Changing an antibody against ribosomal protein bS20

The target is bS20, a protein of the small ribosomal subunit, from Bacteria division TA06. The site spans two neighbouring helical stretches and their adjoining loops, mixing charged and nonpolar side chains.

Target: MPTHRSAEKRDRQNAKRRSRNRTAKSRIRTTVKRFEAASDEETRARLLKEVQSELDKAAGKGIIPATRAARKKSRLAAHLRPKDAGSAS

Starting Fv: VH: EVQLVESGGGLVQPGGSLRLSCAASGYTFKYSIINWVRQAPGKGLEWVGRIVVVNSKTQYSGKFKGRFTISADTSKNTAYLQMNSLRAEDTAVYYCARFYSDEGILHAVWGQGTLVTVSS VL: DIQMTQSPSSLSASVGDRVTITCRSSQSLIDSFGNTRLEWYQQKPGKAPKLLIYKASNLASGVPSRFSGSGSGTDFTLTISSLQPEDFATYYCFQRYDYPYTFGQGTKVEIK

Computed backbone of the complex, before any changes:
């Protein structure tokens, strides 16, 4: 029975998936932090696009729910202007 | 650095249409915000609107609602101002501009303007 | 809309004079980062506007040090410490705090 080799393969794939998910979530948090700290609207627009891309990738891979990704994108977009910054909790 | 050049101005009759172009030189056009500003002869500066190029989001002064449309084509590094239902009071020099940015590369960049004359 | 009111509408001064132009906004221009979204532009006849001052008090690159900006909230001042012949121009304050972005009506500086 090849079940031992199949179980070991699944364990390695699960570990790779968990590491990928942790890395993707960490990258999202870092880019959001950079967006929130930027005081310039052009810089904020660039970082917003980066965050949106990262959220879309994570949703497509099942790392976060698509509805959560869409909600986060909408919330961040509402704070694009420097005058609107800091109203997010 | 980034350079902006407007074109497409000219003489047009009331009720007519005209499309202005704003050609950018620079590798960061995609992430810029391009503004249109006009100045009637002998008058002050008036903001028309802007586009956030990367996501195509626009904002307009309410004075121009429904008549003017701003767009961008990143493959051509060009922003556009489509003007419809033109009136004599739209006669002005039209500038495109990228306003001050903290990115450390650009400050403010203005084109030299293109004249639009609306006359019967 | 944020109204921007400049004073005076025009002035005449001699080379070497200290010149002061004021601008008042109808509401505060301080954003969530504590930056004041007020700019000063210089425009010479037939030319595009040139940025002099950003964030109320920061001198733009390549602008002579005789230009300075001050103020906060709603009251702003552009100062030329020693007027030069090349400073003949119209000066505009400009708010970038909220849409629609608005300019002051301009101050024309004439050299005697």
């Amino acid at each position: 029975m090849p079940t031992h080799r199949s179980a070991e393969k699944r364990d390695r794939q699960n570990a790779k998936r968990r590491s990928r998910n942790r890395t993707a979530k960490s990258r999202i948090r870092t880019t959001v932090k950079r967006f929130e700290a930027a005081s310039d609207e052009e810089t904020r627009a660039r970082l917003l696009k980066e965050v949106q891309s990262e959220l879309d990738k994570a949703a497509g891979k099942g790392i976060i729910p698509a509805t959560r990704a869409a909600r986060k994108k909408s919330r961040l977009a509402a704070h694009l202007r420097p005058k609107d910054a800091g109203s997010a909790s | 650095e980034v350079q902006l050049v407007e074109s497409g101005g000219g003489l047009v009759q009331p009720g007519g249409s005209l499309r202005l172009s704003c050609a950018a030189s620079g590798y960061t056009f995609k992430y810029s915000i391009i503004n249109w500003v006009r100045q009637a002869p002998g008058k002050g500066l008036e903001w028309v609107g802007r586009i956030v190029v990367v996501n195509s989001k626009t904002q307009y002064s309410g004075k121009f609602k429904g008549r003017f449309t701003i767009s961008a084509d990143t493959s051509k590094n060009t922003a556009y101002l489509q003007m419809n239902s033109l009136r004599a009071e739209d006669t002005a020099v039209y500038y495109c501009a990228r306003f001050y940015s903290d990115e450390g590369i650009l400050h403010a960049v203005w084109g030299q303007g293109t004249l639009v004359t609306v006359s019967s | 809309d944020i109204q921007m009111t400049q004073s005076p509408s025009s002035l005449s001064a001699s080379v070497g004079d200290r010149v002061t132009i004021t601008c008042r906004s109808s509401q505060s221009l301080i954003d969530s980062f504590g930056n004041t979204r007020l700019e000063w532009y210089q425009q010479k006849p037939g030319k595009a506007p040139k940025l002099l001052i950003y964030k109320a008090s920061n001198l733009a690159s390549g602008v002579p040090s005789r230009f300075s900006g001050s103020g906060s909230g709603t009251d702003f001042t552009l100062t030329i410490s020693s007027l030069q012949p090349e400073d003949f121009a119209t000066y505009y304050c400009f708010q970038r705090y909220d849409y629609p972005y608005t300019f002051g009506q301009g101050t024309k500086v004439e050299i005697k």

All structures and binding effects here come from computation, not experiment. Antibody residues are marked HC (heavy chain) or LC (light chain) and numbered sequentially along each; unmarked residues are the target's. Each trial modifies the template, the best design so far.

Trial 1 is HC E103V + LC D31K + LC Y97L + LC Y101D. The original residues respectively pair with R46, rest against P82 and K83, touch K83, and hydrogen-bond to E41. Should these changes be adopted, the predicted hold becomes much weaker. No reliable pose emerges; a lost salt bridge and like charges placed near K83 and E41 may all contribute.

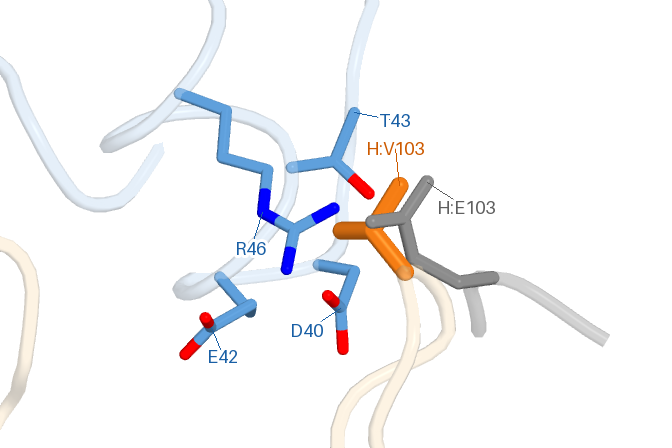
HC E103V near T43 and R46, with the old side chain gray, the new orange and target residues blue. These views use one predicted model apiece and draw its polar contacts as dashes; only those that persist from model to model count as bonds in the text.

For trial 2, consider HC R98K + LC Y97N + LC D98Q + LC Y99W. HC R98 pairs with E42, LC Y97 touches K83, LC D98 pairs with R81, and LC Y99 hydrogen-bonds to E41. Predicted affinity is lowered. Lysine preserves the E42 salt bridge, but glutamine only grazes R81 and tryptophan drops the E41 bond, losses that probably outweigh the asparagine's new backbone bond to R81.

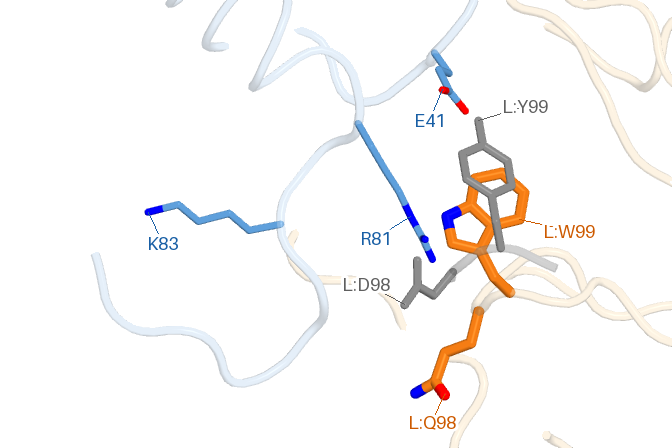
LC Y99W and LC D98Q beside E41, R81 and K83.

Trial 3 brings HC N55L + HC S101I + LC A60Q. Of these, only HC S101 has steady contacts, with D40 and E42. The combination greatly helps predicted binding. HC L55 settles against A45 and K49, HC I101 packs on D40 and bonds to it through the backbone, and HC Y100 reaches E42. LC Q60 stays uninvolved. Added nonpolar packing probably helps, as may HC D102 losing its unfavourable contact with D40. This becomes the template.

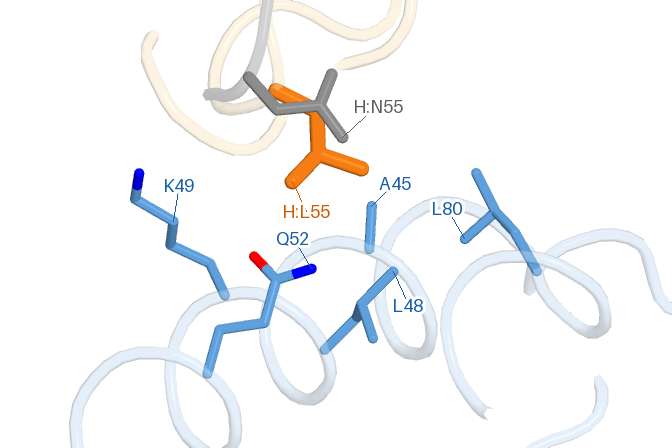
HC N55L among A45, L48, K49, Q52 and L80.

Trial 4 is HC Y31M + HC S32P + HC V54I + HC F99Y. HC Y31 lies against R46 and HC V54 against A45 and K49, while the other two graze E42. Per the model, binding moves sharply downward. Isoleucine keeps its partners and HC Y99 packs on E42, but methionine misses R46 and HC I33 loses its backbone bond to E42, perhaps because the neighbouring proline distorts the loop.

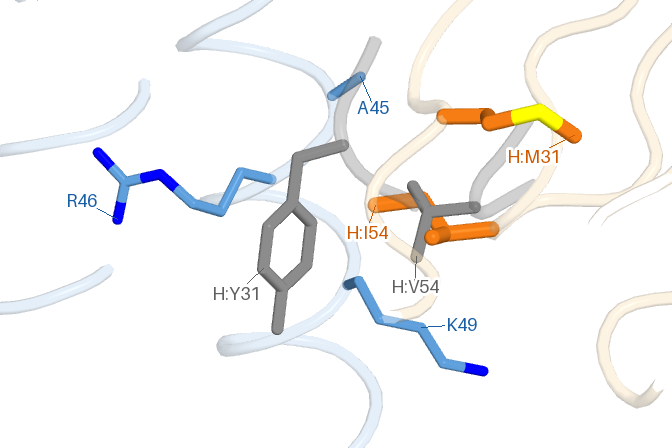
HC V54I and HC Y31M beside A45, R46 and K49.

Trial 5 combines HC I33K + HC R98Y + LC S32V. HC I33 packs on E41 and E42, HC R98 pairs with E42, and LC S32 hydrogen-bonds to the backbone of P82, K83 and A85. Computed affinity shows a steep decline, without a dependable pose. Tyrosine cannot supply the salt bridge, nor valine the hydroxyl, so either could be responsible.

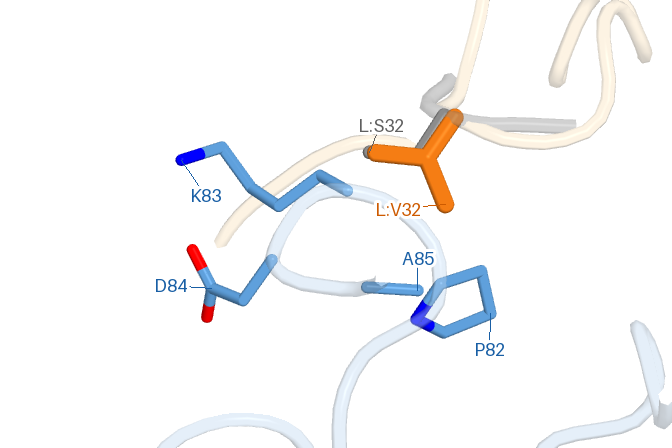
LC S32V laid onto the template's pose, beside P82 through A85.

Trial 6 tries HC Y31D + HC F99Y + LC Y99G, replacing rings that touch R46, graze E42 and pack on R81, respectively. With these, the target should be held far more weakly, according to the model. No convincing pose forms. Although aspartate could complement R46, stripping aromatic surface from two arginines plausibly costs more.

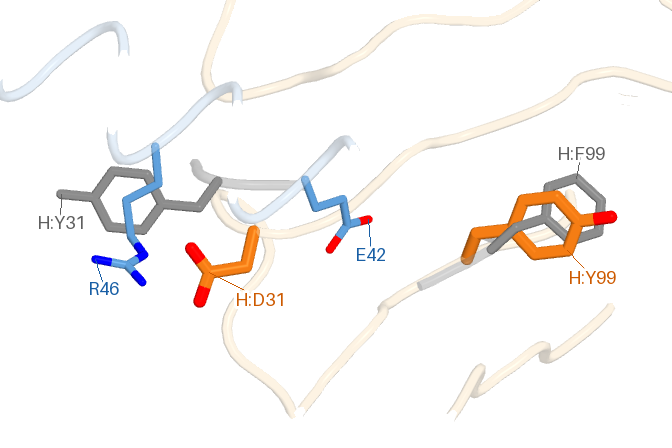
HC Y31D and HC F99Y laid onto the template's pose, near E42 and R46.

Consider trial 7, HC R50V + HC S56G + HC K57L + HC L106F. HC R50 pairs with E41, HC K57 brushes A77 and L80, and the others make no steady contact. Predicted affinity is raised. The new side chains hardly touch the target, but LC R37 and LC R96 now form salt bridges to E41, and HC L55 extends to L80. LC Y99 gives up its E41 bond. Removing one arginine may let the others engage, though no change is isolated. This is the new template.

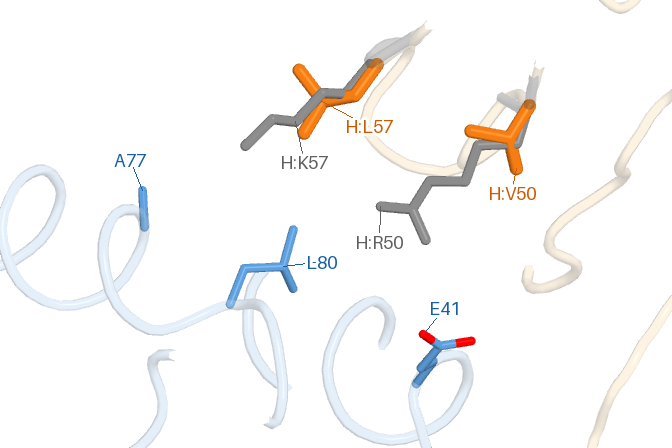
HC K57L and HC R50V with E41, A77 and L80.

Trial 8 concerns HC L55V + LC D31S + LC D98E. The leucine covers A45, K49 and L80, LC D31 touches P82, and LC D98 pairs with R81. The set badly hurts modelled binding. Valine reaches only K49, glutamate misses R81, and LC S32 loses its bonds to P82. Side-chain length seems to matter even when the chemistry is conserved.

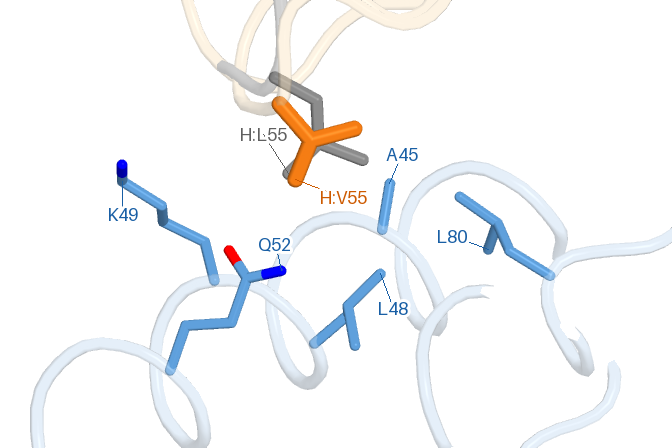
HC L55V among A45, L48, K49, Q52 and L80.

Trial 9 is HC I33R + LC D98S + LC Y99S. The isoleucine sits against E41 and E42, and both LC residues engage R81. In the model, binding falls a long way, and the pose is uncertain. Serines probably leave R81 poorly held, and arginine, despite its suitable charge, may not fit the isoleucine's space.

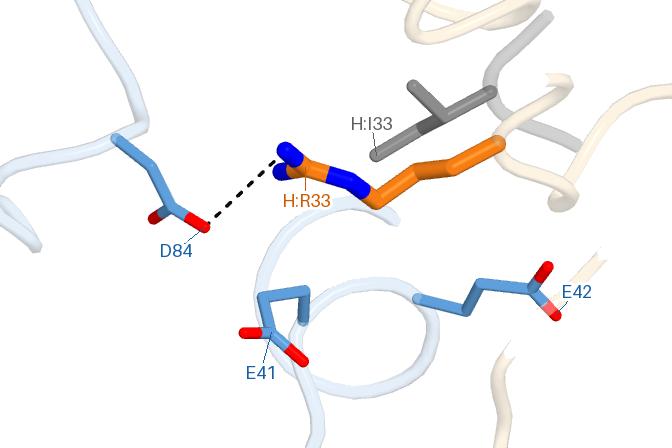
HC I33R near E41, E42 and D84.

Trial 10 makes HC Y31W + HC L55R + HC L57I + HC F99R. The first two positions cover R46 and the A45, K49 and L80 patch; the others graze L80 and E42. The affinity prediction is a large decline. The antibody adopts a different pose, in which only HC R99, among the new residues, even brushes the target. Arginine beside K49 is a plausible irritant.

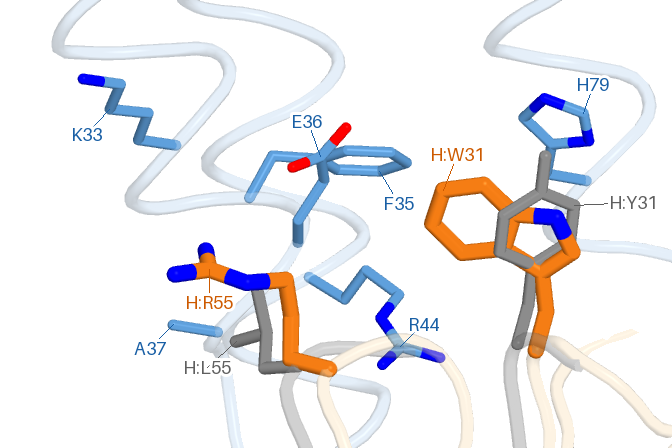
HC L55R and HC Y31W near F35, E36, R44 and H79, with the template laid onto the new pose.

Trial 11 is HC V50R + HC L55F + LC F33N. HC V50 has no steady partner, HC L55 fills its patch, and LC F33 spreads across E36 through S39, R44, P82 and A85. If these are adopted, the expected grip is weaker. The restored arginine does not regain E41, and HC F55 trades L80 for L48 and Q52. Asparagine bonds to the backbone of A37 and A85, which apparently cannot replace the ring's broad packing.

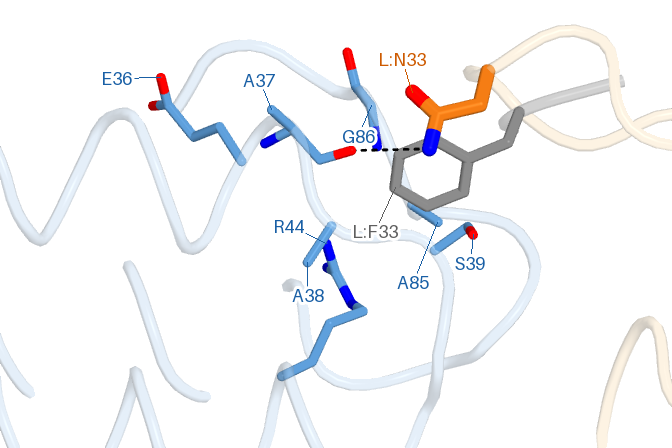
LC F33N near E36 through S39, R44 and A85.

Now consider trial 12, HC Y31H + HC L55E + HC R98K + LC R96N. The first two pack on R46 and around A45, while the arginines pair with E42 and E41. Computed affinity is greatly lowered, and no pose is trustworthy. Charging the leucine's largely nonpolar spot and removing a partner of E41 are both likely costs.

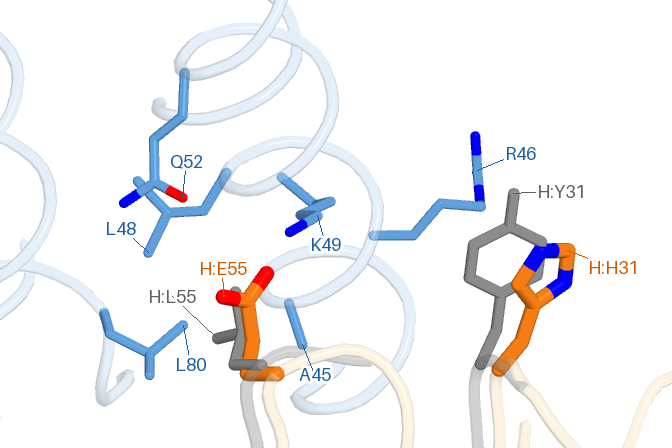
HC L55E and HC Y31H laid onto the template's pose, near A45, R46, K49 and L80.

Trial 13 involves HC Y31W + HC I33V + LC Y99F, at positions packing on R46, on E41 and E42, and on R81. These conservative changes hurt predicted binding severely. All three retain their partners, so the contacts do not explain the drop.

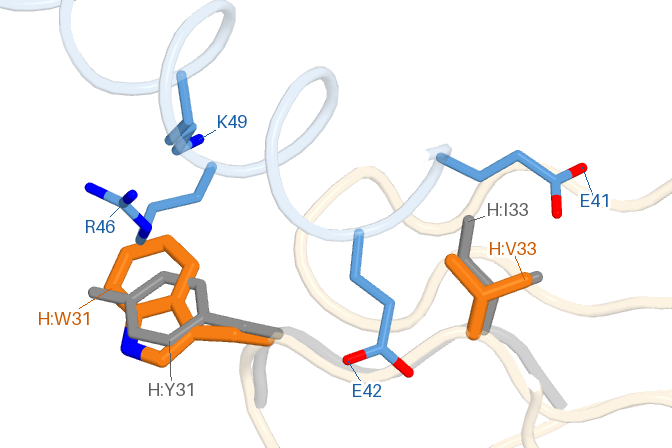
HC I33V and HC Y31W beside E41, E42, R46 and K49.

Trial 14 is HC Y31S + HC S32D + LC F33T + LC Y101T. HC Y31 covers R46, HC S32 grazes E42, LC F33 spans both target loops, and LC Y101 bonds to E41. Modelled binding moves far downward. The pose shifts, LC T33 retains only E36, and HC L55 leaves A45 and L80. Losing three rings probably removes too much support.

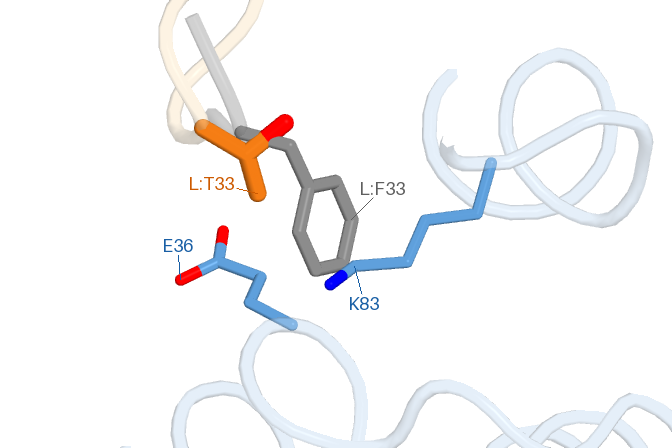
LC F33T near E36 and K83, with the template laid onto the new pose.

Trial 15 combines HC F99D + HC Y100L + LC F33L + LC D98M. The HC rings graze and pack on E42, respectively, LC F33 spans the loops, and LC D98 pairs with R81. Predicted affinity declines heavily, with no credible pose. An acid near E42, smaller packing surfaces and the missing R81 salt bridge could each contribute.

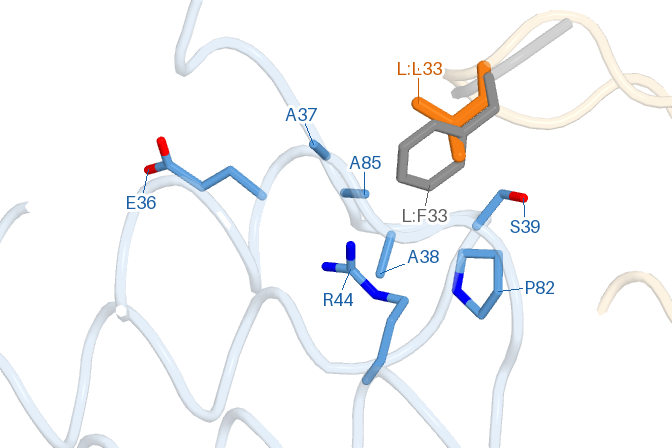
LC F33L laid onto the template's pose, near E36 through S39, R44, P82 and A85.

The best design is the trial 7 template, carrying HC R50V + HC N55L + HC S56G + HC K57L + HC S101I + HC L106F + LC A60Q. It is predicted to bind far better than the start, with a confidently modelled interface.

Final Fv: VH: EVQLVESGGGLVQPGGSLRLSCAASGYTFKYSIINWVRQAPGKGLEWVGVIVVVLGLTQYSGKFKGRFTISADTSKNTAYLQMNSLRAEDTAVYYCARFYIDEGIFHAVWGQGTLVTVSS VL: DIQMTQSPSSLSASVGDRVTITCRSSQSLIDSFGNTRLEWYQQKPGKAPKLLIYKASNLQSGVPSRFSGSGSGTDFTLTISSLQPEDFATYYCFQRYDYPYTFGQGTKVEIK

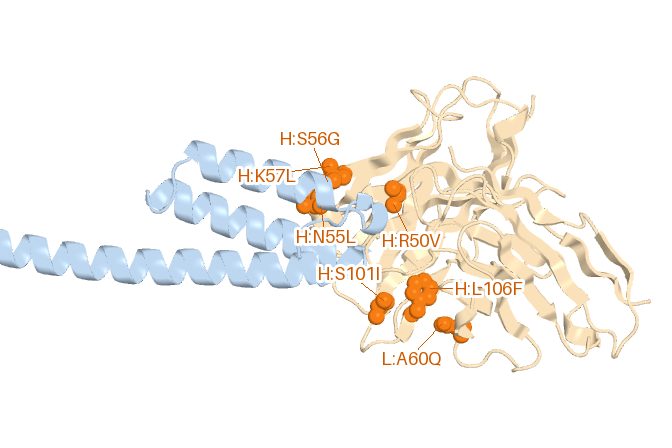
The final complex, target pale blue and antibody pale orange, with changed side chains as orange spheres.

Because changes always come in groups, individual preferences remain inferences. The predictions favor leucine at HC 55 over A45, K49 and L80, and isoleucines at HC 33 and HC 101 against the acidic run from D40 to E42. They favor aromatic cover from HC Y31 on R46, HC Y100 on E42, LC Y99 on R81 and LC F33 across the loops. Charges work best precisely paired: HC R98 with E42, LC R37 and LC R96 with E41, and LC D98 with R81. Hydroxyls suit LC 32, facing the backbone around P82, and LC 101, facing E41. The predictions argue against shrinking the contact rings, putting charge at HC 33 or HC 55, and assuming that a similar side chain will serve equally well.